The target was a bacterial protein, the cytotoxic translational repressor of a toxin-antitoxin stability system.

Target sequence: MKVQTTGPFDKDYQSLPETVQAQAEKQLTTLLENPHHPSLRIKKIKGHPYVWEGRITKSYRFTFQIVGEVYLLRRIGTHDILKTP

Starting nanobody (VHH), numbered sequentially along the chain: QVQLQESGGGLVQPGGSLTLSCAASGYTSSIYIMGWFRQAPGKENEGVAAITTLLGYTTYADSVKGRFTISRDNAKDTVYLRMNSLKPEDTAIYYCASIDPDSEDLDEYDYWGQGTQVTVSS

A model of the two together, with the target as the first chain:
Amino acid sequence: MKVQTTGPFDKDYQSLPETVQAQAEKQLTTLLENPHHPSLRIKKIKGHPYVWEGRITKSYRFTFQIVGEVYLLRRIGTHDILKTP
Amino acid sequence: QVQLQESGGGLVQPGGSLTLSCAASGYTSSIYIMGWFRQAPGKENEGVAAITTLLGYTTYADSVKGRFTISRDNAKDTVYLRMNSLKPEDTAIYYCASIDPDSEDLDEYDYWGQGTQVTVSS
């Protein structure tokens, strides 16, 4: 599996505090190594077929699709991103 | 034991270029962010540039944007700072640093190199 970013994800990521960026790098590494790791809390987003949510920290989430062998990263930020995943 | 070792500093004329290198070793976990900092005589330490290791996002201090480029060699745990259009105010000791990947909060640069001197003078 590989990760691939999107324009919205790039913009979201660059607005994050550096400490949250470090935590995001950690959780995305975990996604690649063990997608079933309980800290990721992967779940489907209601009302958005094919879009998944994962956890960065208590306050920060990311969203993605699985396209072939790729995690396509869509958004990252606080809970508000779940309105536009 | 975690080690960061800088190299590539030296004396250069204004408008010149240098490339700094930082080799990282001794980590048992993945490194998530590496950065360059500098300290000029009589001034506080300031962040210059940082790079995230999985996604490769970069950040820069405003004073160096467009002149400095941070990059990383995926195969070697090595980070570079290419410095172009150097100015006398870039004169400083440059430090490589990383956030401890095993720290609970990932919120501080815990590991530091010894520093490499960059001097920009005619």
């Amino acid at each position: 599996m590989k990760v691939q970013t999107t324009g919205p994800f790039d913009k979201d990521y660059q607005s994050l505090p550096e400490t949250v960026q470090a935590q995001a790098e950690k959780q995305l590494t975990t996604l690649l190594e063990n997608p079933h790791h309980p800290s990721l809390r992967i779940k489907k987003i209601k009302g958005h077929p094919y879009v998944w949510e994962g956890r960065i920290t208590k306050s920060y989430r990311f969203t993605f699709q699985i396209v072939g062998e790729v995690y396509l990263l869509r958004r990252i930020g606080t809970h508000d991103i779940l309105k536009t995943p | 034991q975690v080690q960061l070792q800088e190299s590539g500093g030296g004396l250069v004329q204004p408008g010149g270029s240098l490339t700094l290198s930082c080799a990282a070793s001794g980590y048992t976990s993945s490194i998530y962010i590496m950065g360059w900092f500098r300290q000029a005589p009589g001034k506080e330490n300031e962040g210059v540039a940082a790079i995230t290791t999985l996604l490769g996002y970069t950040t820069y201090a405003d004073s160096v944007k467009g002149r400095f480029t941070i990059s990383r060699d995926n195969a070697k745990d090595t980070v570079y700072l290419r410095m172009n259009s150097l100015k006398p105010e870039d004169t400083a000791i440059y430090y490589c640093a990383s956030i401890d990947p095993d720290s609970e909060d990932l919120d501080e640069y815990d590991y530091w190199g010894q520093g490499t001197q960059v001097t920009v003078s005619s």

Every structure and binding effect described here was computed, not measured.

## Mutant 1: T53R

As a result of T53R in CDR2, predicted affinity increased. Threonine and arginine both made a backbone hydrogen bond to target Glu25, so the local contacts did not explain the gain. Elsewhere, binder Ile99 and Pro101 settled against target Ala22, while a few other contacts lapsed. T53R was carried forward into the baseline, the best design so far.

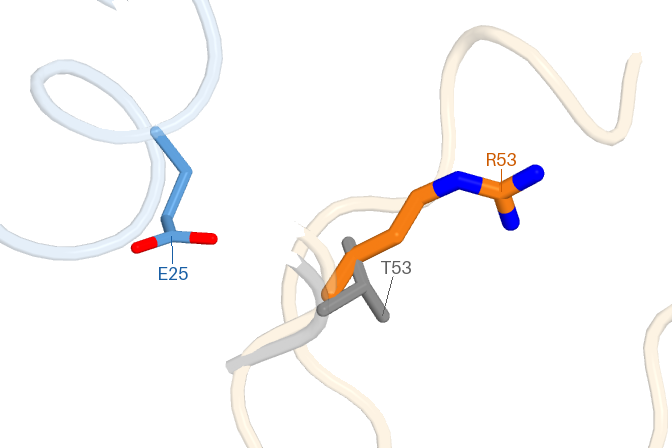
T53R beside target Glu25, with the old side chain in gray, the new one in orange and the target in blue. Throughout, dashed lines are the polar contacts of just the one model drawn; a bond that most other predictions lack is treated as absent in the text.

## Mutant 2: T52Y and Y57L

With T52Y and Y57L in CDR2, modelled affinity appeared far lower than the baseline's. Binder Thr52 had rested against target Tyr13 and Glu25, while binder Tyr57 had packed against target Asp10 and Tyr13 and hydrogen-bonded to the aspartate. The mutant could not be placed reliably on the target, and neither mutation could be blamed alone. Both were dropped.

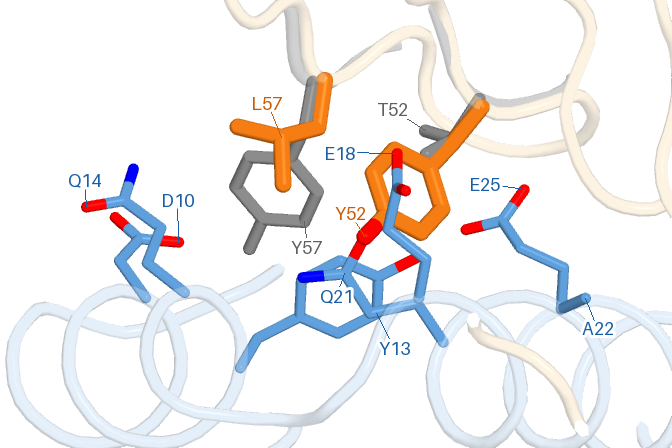
T52Y and Y57L laid onto the earlier design's pose, near target Asp10, Tyr13 and Glu25.

## Mutant 3: I33K

When CDR1 received I33K, the binder was predicted to bind more strongly. Isoleucine had lain against target Gln21 and Ala22; lysine instead formed a salt bridge with target Glu18, to which binder Tyr32 also gained a hydrogen bond. Pairing this acidic residue with a positive charge probably outweighed the lost packing. I33K joined the baseline.

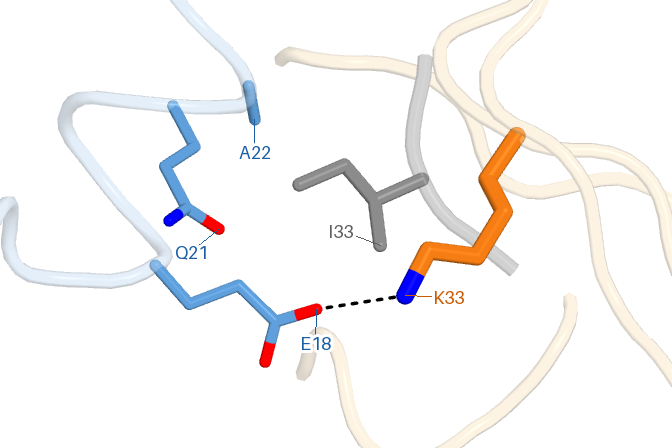
I33K with target Glu18, Gln21 and Ala22.

## Mutant 4: Y57E

Y57E left the nanobody a much weaker binder in the prediction, with no dependable bound structure. Glutamate removed the ring that had covered target Asp10 and Tyr13, and replaced a hydrogen-bond donor with a charge likely to repel that aspartate. The baseline kept Tyr57.

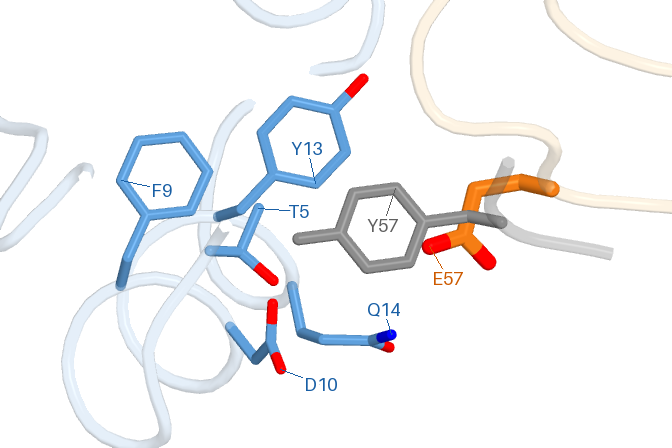
Y57E with target Phe9, Asp10 and Tyr13.

## Mutant 5: P101A and D105R

Following P101A and D105R in CDR3, computed affinity rose. Alanine preserved proline's packing against target Ala22 and Lys26 and its backbone hydrogen bond to target Gln23. Binder position 105 made no lasting contact before or after.

Elsewhere, binder Tyr32 gained packing against target Gln21, and binder Asp107 no longer sat close to target Glu18. Less repulsion between those acids may have helped, but the two mutations' contributions could not be separated. Both were kept.

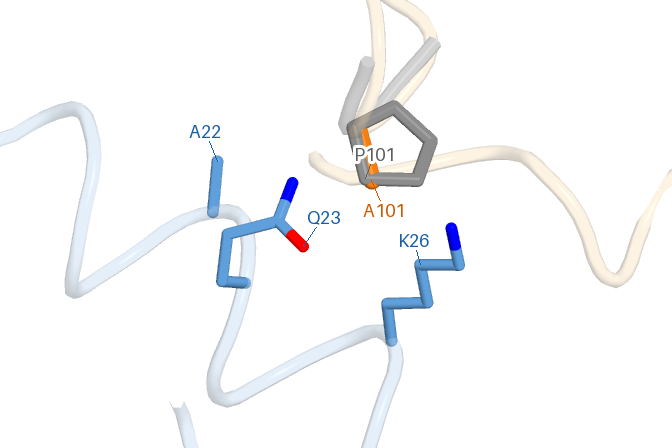
P101A with target Ala22, Gln23 and Lys26.

## Mutant 6: S29Y

The S29Y mutant's predicted affinity seemed lower than the baseline's. This CDR1 serine had only grazed target Thr29 and Glu33, whereas tyrosine packed against both. The added contact did not account for the decline, but it showed that covering more surface need not help. The binder retained Ser29.

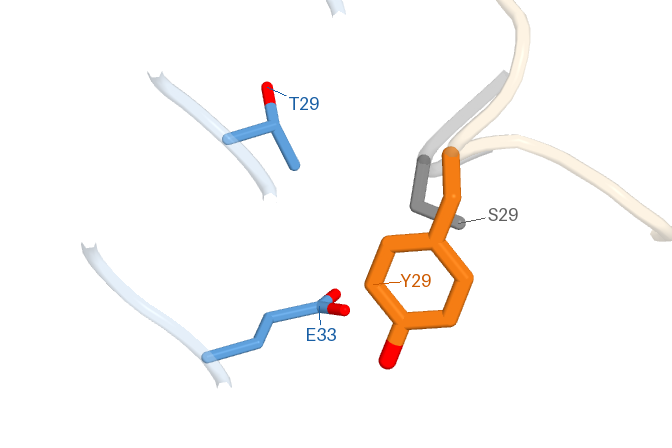
S29Y with target Thr29 and Glu33.

## Mutant 7: K33L and R53T

Once given K33L and R53T, the nanobody was expected to bind less strongly. Leucine lost the salt bridge to target Glu18 and found no stable contact in its place, and binder Tyr32 lost its hydrogen bond to the same glutamate. Binder position 53 only brushed the target with either side chain. The losses at target Glu18 were thus the likelier cause, though the paired mutations left that unproven. Neither was kept.

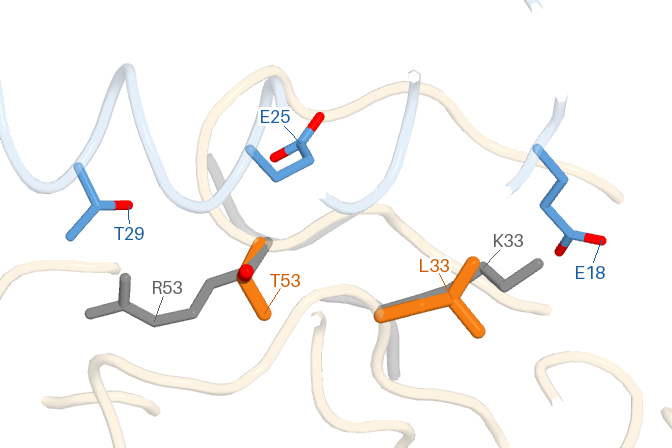
K33L and R53T with target Glu18, Glu25 and Thr29.

## Mutant 8: Y57L and A101Y

Y57L and A101Y together made for a far weaker predicted binder, and no trustworthy pose emerged. Leucine could not reproduce binder Tyr57's hydrogen bond to target Asp10, while a tyrosine at binder position 101 may have been too bulky beside target Ala22 and Lys26. Either or both could have been responsible, and the baseline stood.

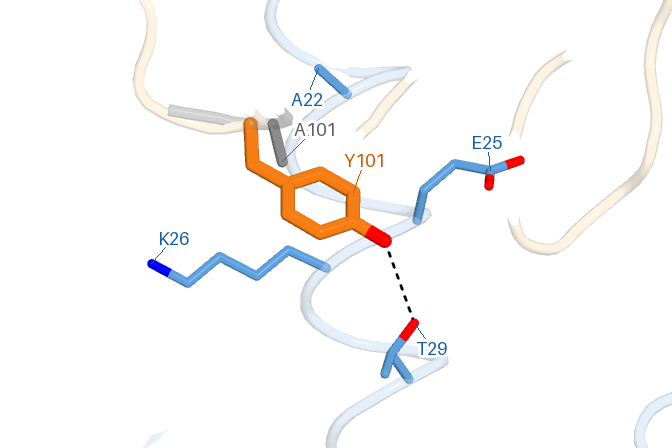
A101Y with target Ala22, Glu25, Lys26 and Thr29.

## Mutant 9: L55F

As a result of L55F in CDR2, modelled affinity fell sharply. Leucine had nestled among target Phe9, Tyr13, Glu25 and Leu28, with a backbone hydrogen bond to the glutamate. Phenylalanine kept all of this and also reached target Val3, Ala24 and Leu73. Contacts alone did not explain the fall; the rigid ring may have strained this largely hydrophobic pocket. Leu55 stayed in the baseline.

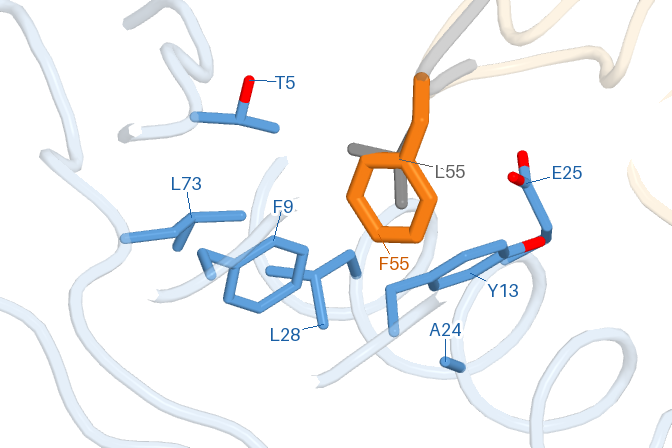
L55F among target Phe9, Tyr13, Ala24, Leu28 and Leu73.

## Mutant 10: L55A

Compared with the baseline, the L55A mutant appeared to have much lower computed affinity. Alanine kept the backbone hydrogen bond to target Glu25 but packed only against target Tyr13, and binder Tyr57 lost its hold on target Asp10. A methyl group was probably too small to fill the pocket, despite some new packing by neighboring binder residues. The mutation was discarded.

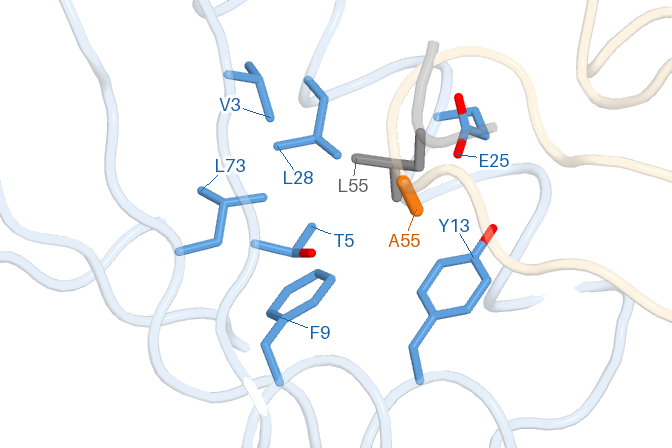
L55A among target Phe9, Tyr13, Glu25 and Leu28.

## Mutant 11: M34V and T52K

With M34V in CDR1 and T52K in CDR2, the binder was predicted to hold the target more tightly. Threonine had hydrogen-bonded to target Glu25, whereas the longer lysine donated hydrogen bonds to target Tyr13 and Gln21. Binder position 34 had no consistent target contact in either form, and binder Ala101 lost its packing against target Lys26. Lysine's new bonds offered a plausible explanation, although an indirect effect of valine remained possible. Both mutations entered the baseline.

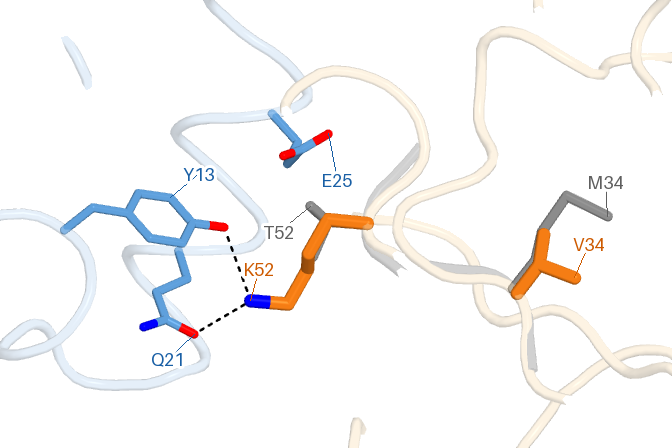
T52K and M34V with target Tyr13, Gln21 and Glu25.

## Mutant 12: L54Y

L54Y in CDR2 left the design a far weaker binder in the model. Leucine had packed against target Leu28 and Leu32. Tyrosine kept the backbone hydrogen bond to target Glu25 but traded target Leu28 for Thr29, and binder Arg53 lost a hydrogen bond it had by then formed to that threonine. The larger, more polar side chain probably suited this aliphatic patch poorly, and it was not retained.

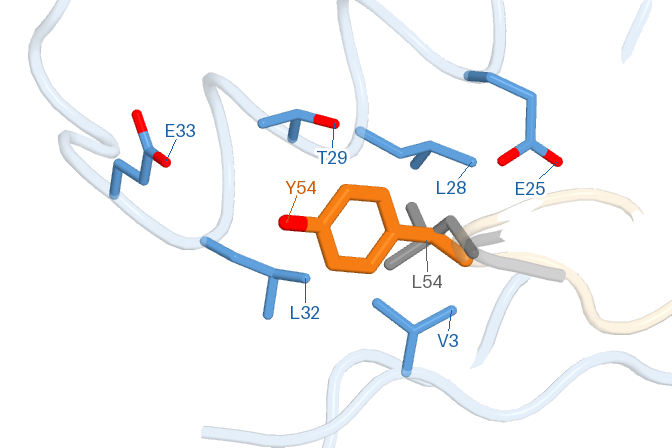
L54Y with target Glu25, Leu28, Thr29 and Leu32.

## Mutant 13: K52S

After K52S, predicted affinity decreased. Serine gave up the hydrogen bonds to target Tyr13 and Gln21 and bonded to target Glu25, as threonine once had. Because binder Val34 was unchanged, this comparison supported a contribution from lysine itself, perhaps through a reach that short hydroxyl side chains lacked. The baseline kept Lys52.

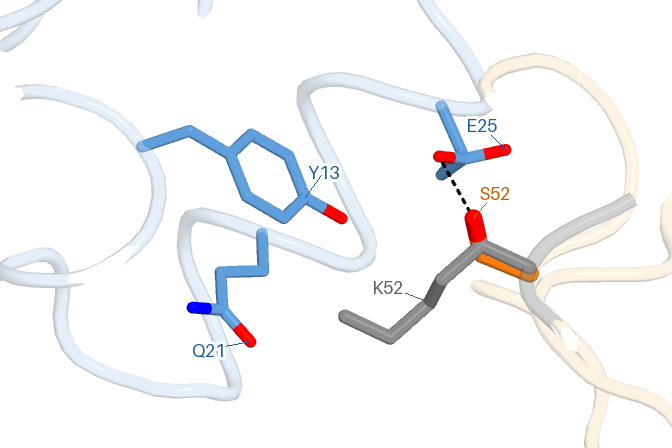
K52S with target Tyr13, Gln21 and Glu25.

## Mutant 14: L55R

The L55R mutant's modelled affinity seemed far below the baseline's. No convincing bound arrangement was found, so its contacts were unknown. Arginine would have brought a long, charged side chain to the spot where leucine met target Phe9, Tyr13 and Leu28, probably a mismatch in both shape and polarity. It was set aside.

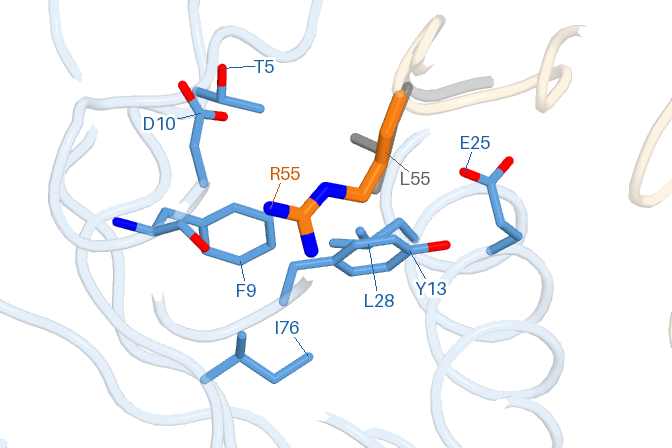
L55R laid onto the earlier design's pose, near target Phe9, Tyr13 and Leu28.

## Mutant 15: Y57R

When the binder carried Y57R, it was expected to bind much less strongly. Arginine formed a salt bridge with target Asp10 and still lay against target Tyr13, but lacked tyrosine's packing against the aspartate. Binder Tyr32 and Leu54 also lost contact with target Gln21 and Leu32, respectively. A complementary charge apparently could not replace the aromatic ring and its hydroxyl, and binder Tyr57 remained.

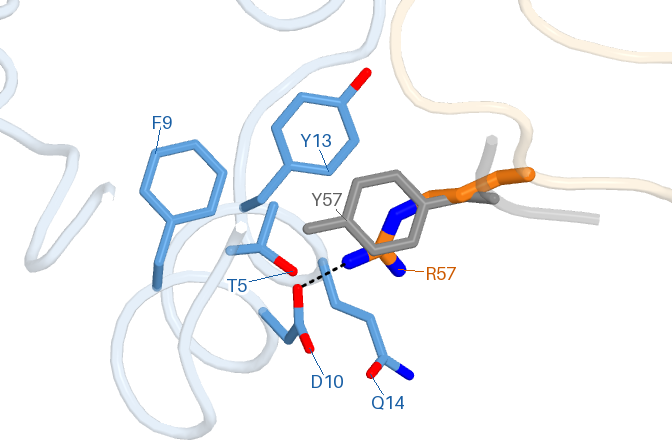
Y57R with target Phe9, Asp10 and Tyr13.

## Mutant 16: S29A and L106M

S29A in CDR1 and L106M in CDR3 left the nanobody about an equally good binder by prediction. Alanine, like serine, only skimmed target Thr29 and Glu33, and methionine reproduced leucine's packing against target Glu18, Thr19 and Ala22. Similar side chains seemed to do similar work, and the baseline was unchanged.

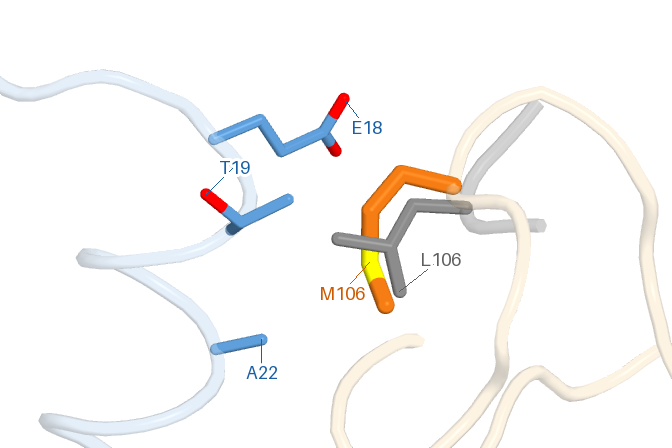
L106M with target Glu18, Thr19 and Ala22.

## What the predictions favored

The best design was mutant 11, which carried I33K, M34V, T52K, T53R, P101A and D105R. It had a confidently modelled interface and was predicted to bind far better than the starting nanobody.

Final sequence: QVQLQESGGGLVQPGGSLTLSCAASGYTSSIYKVGWFRQAPGKENEGVAAIKRLLGYTTYADSVKGRFTISRDNAKDTVYLRMNSLKPEDTAIYYCASIDADSERLDEYDYWGQGTQVTVSS

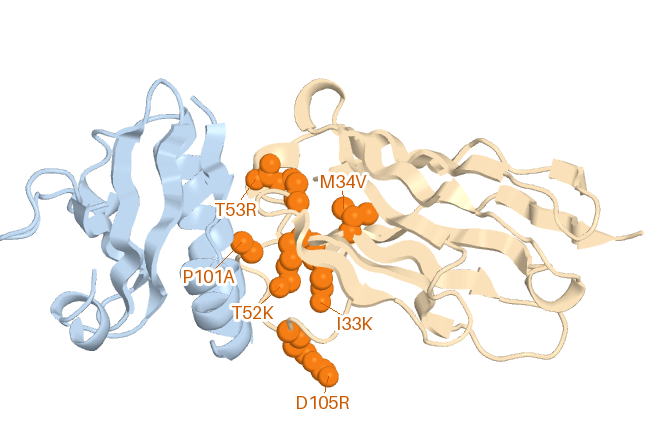
The whole final complex, with the target in pale blue, the binder in pale orange and side chains that differ from the start as orange spheres.

The predictions favored a closely fitted CDR2 core: binder Leu54 against target Leu28 and Leu32, binder Leu55 among target Phe9, Tyr13 and Leu28, and both backbones bonded to target Glu25. Beside them, binder Tyr57 supplied a ring and a hydrogen bond at target Asp10.

Around that core, they favored long, positively charged side chains with polar partners: binder Lys33 for target Glu18, binder Lys52 for target Tyr13 and Gln21, and binder Arg53 for target Thr29. Binder Tyr32 and Asp102, never varied, engaged target Glu18 and Lys26, respectively. Alanine sufficed at binder position 101, and either leucine or methionine appeared to serve at 106.

They argued against making binder Leu55 smaller, aromatic or charged, putting tyrosine at binder position 29 or 54, replacing binder Tyr57 with either charge, or shortening binder Lys52. In the core, neither extra contacts nor a new salt bridge improved predicted binding over the side chains that already fitted.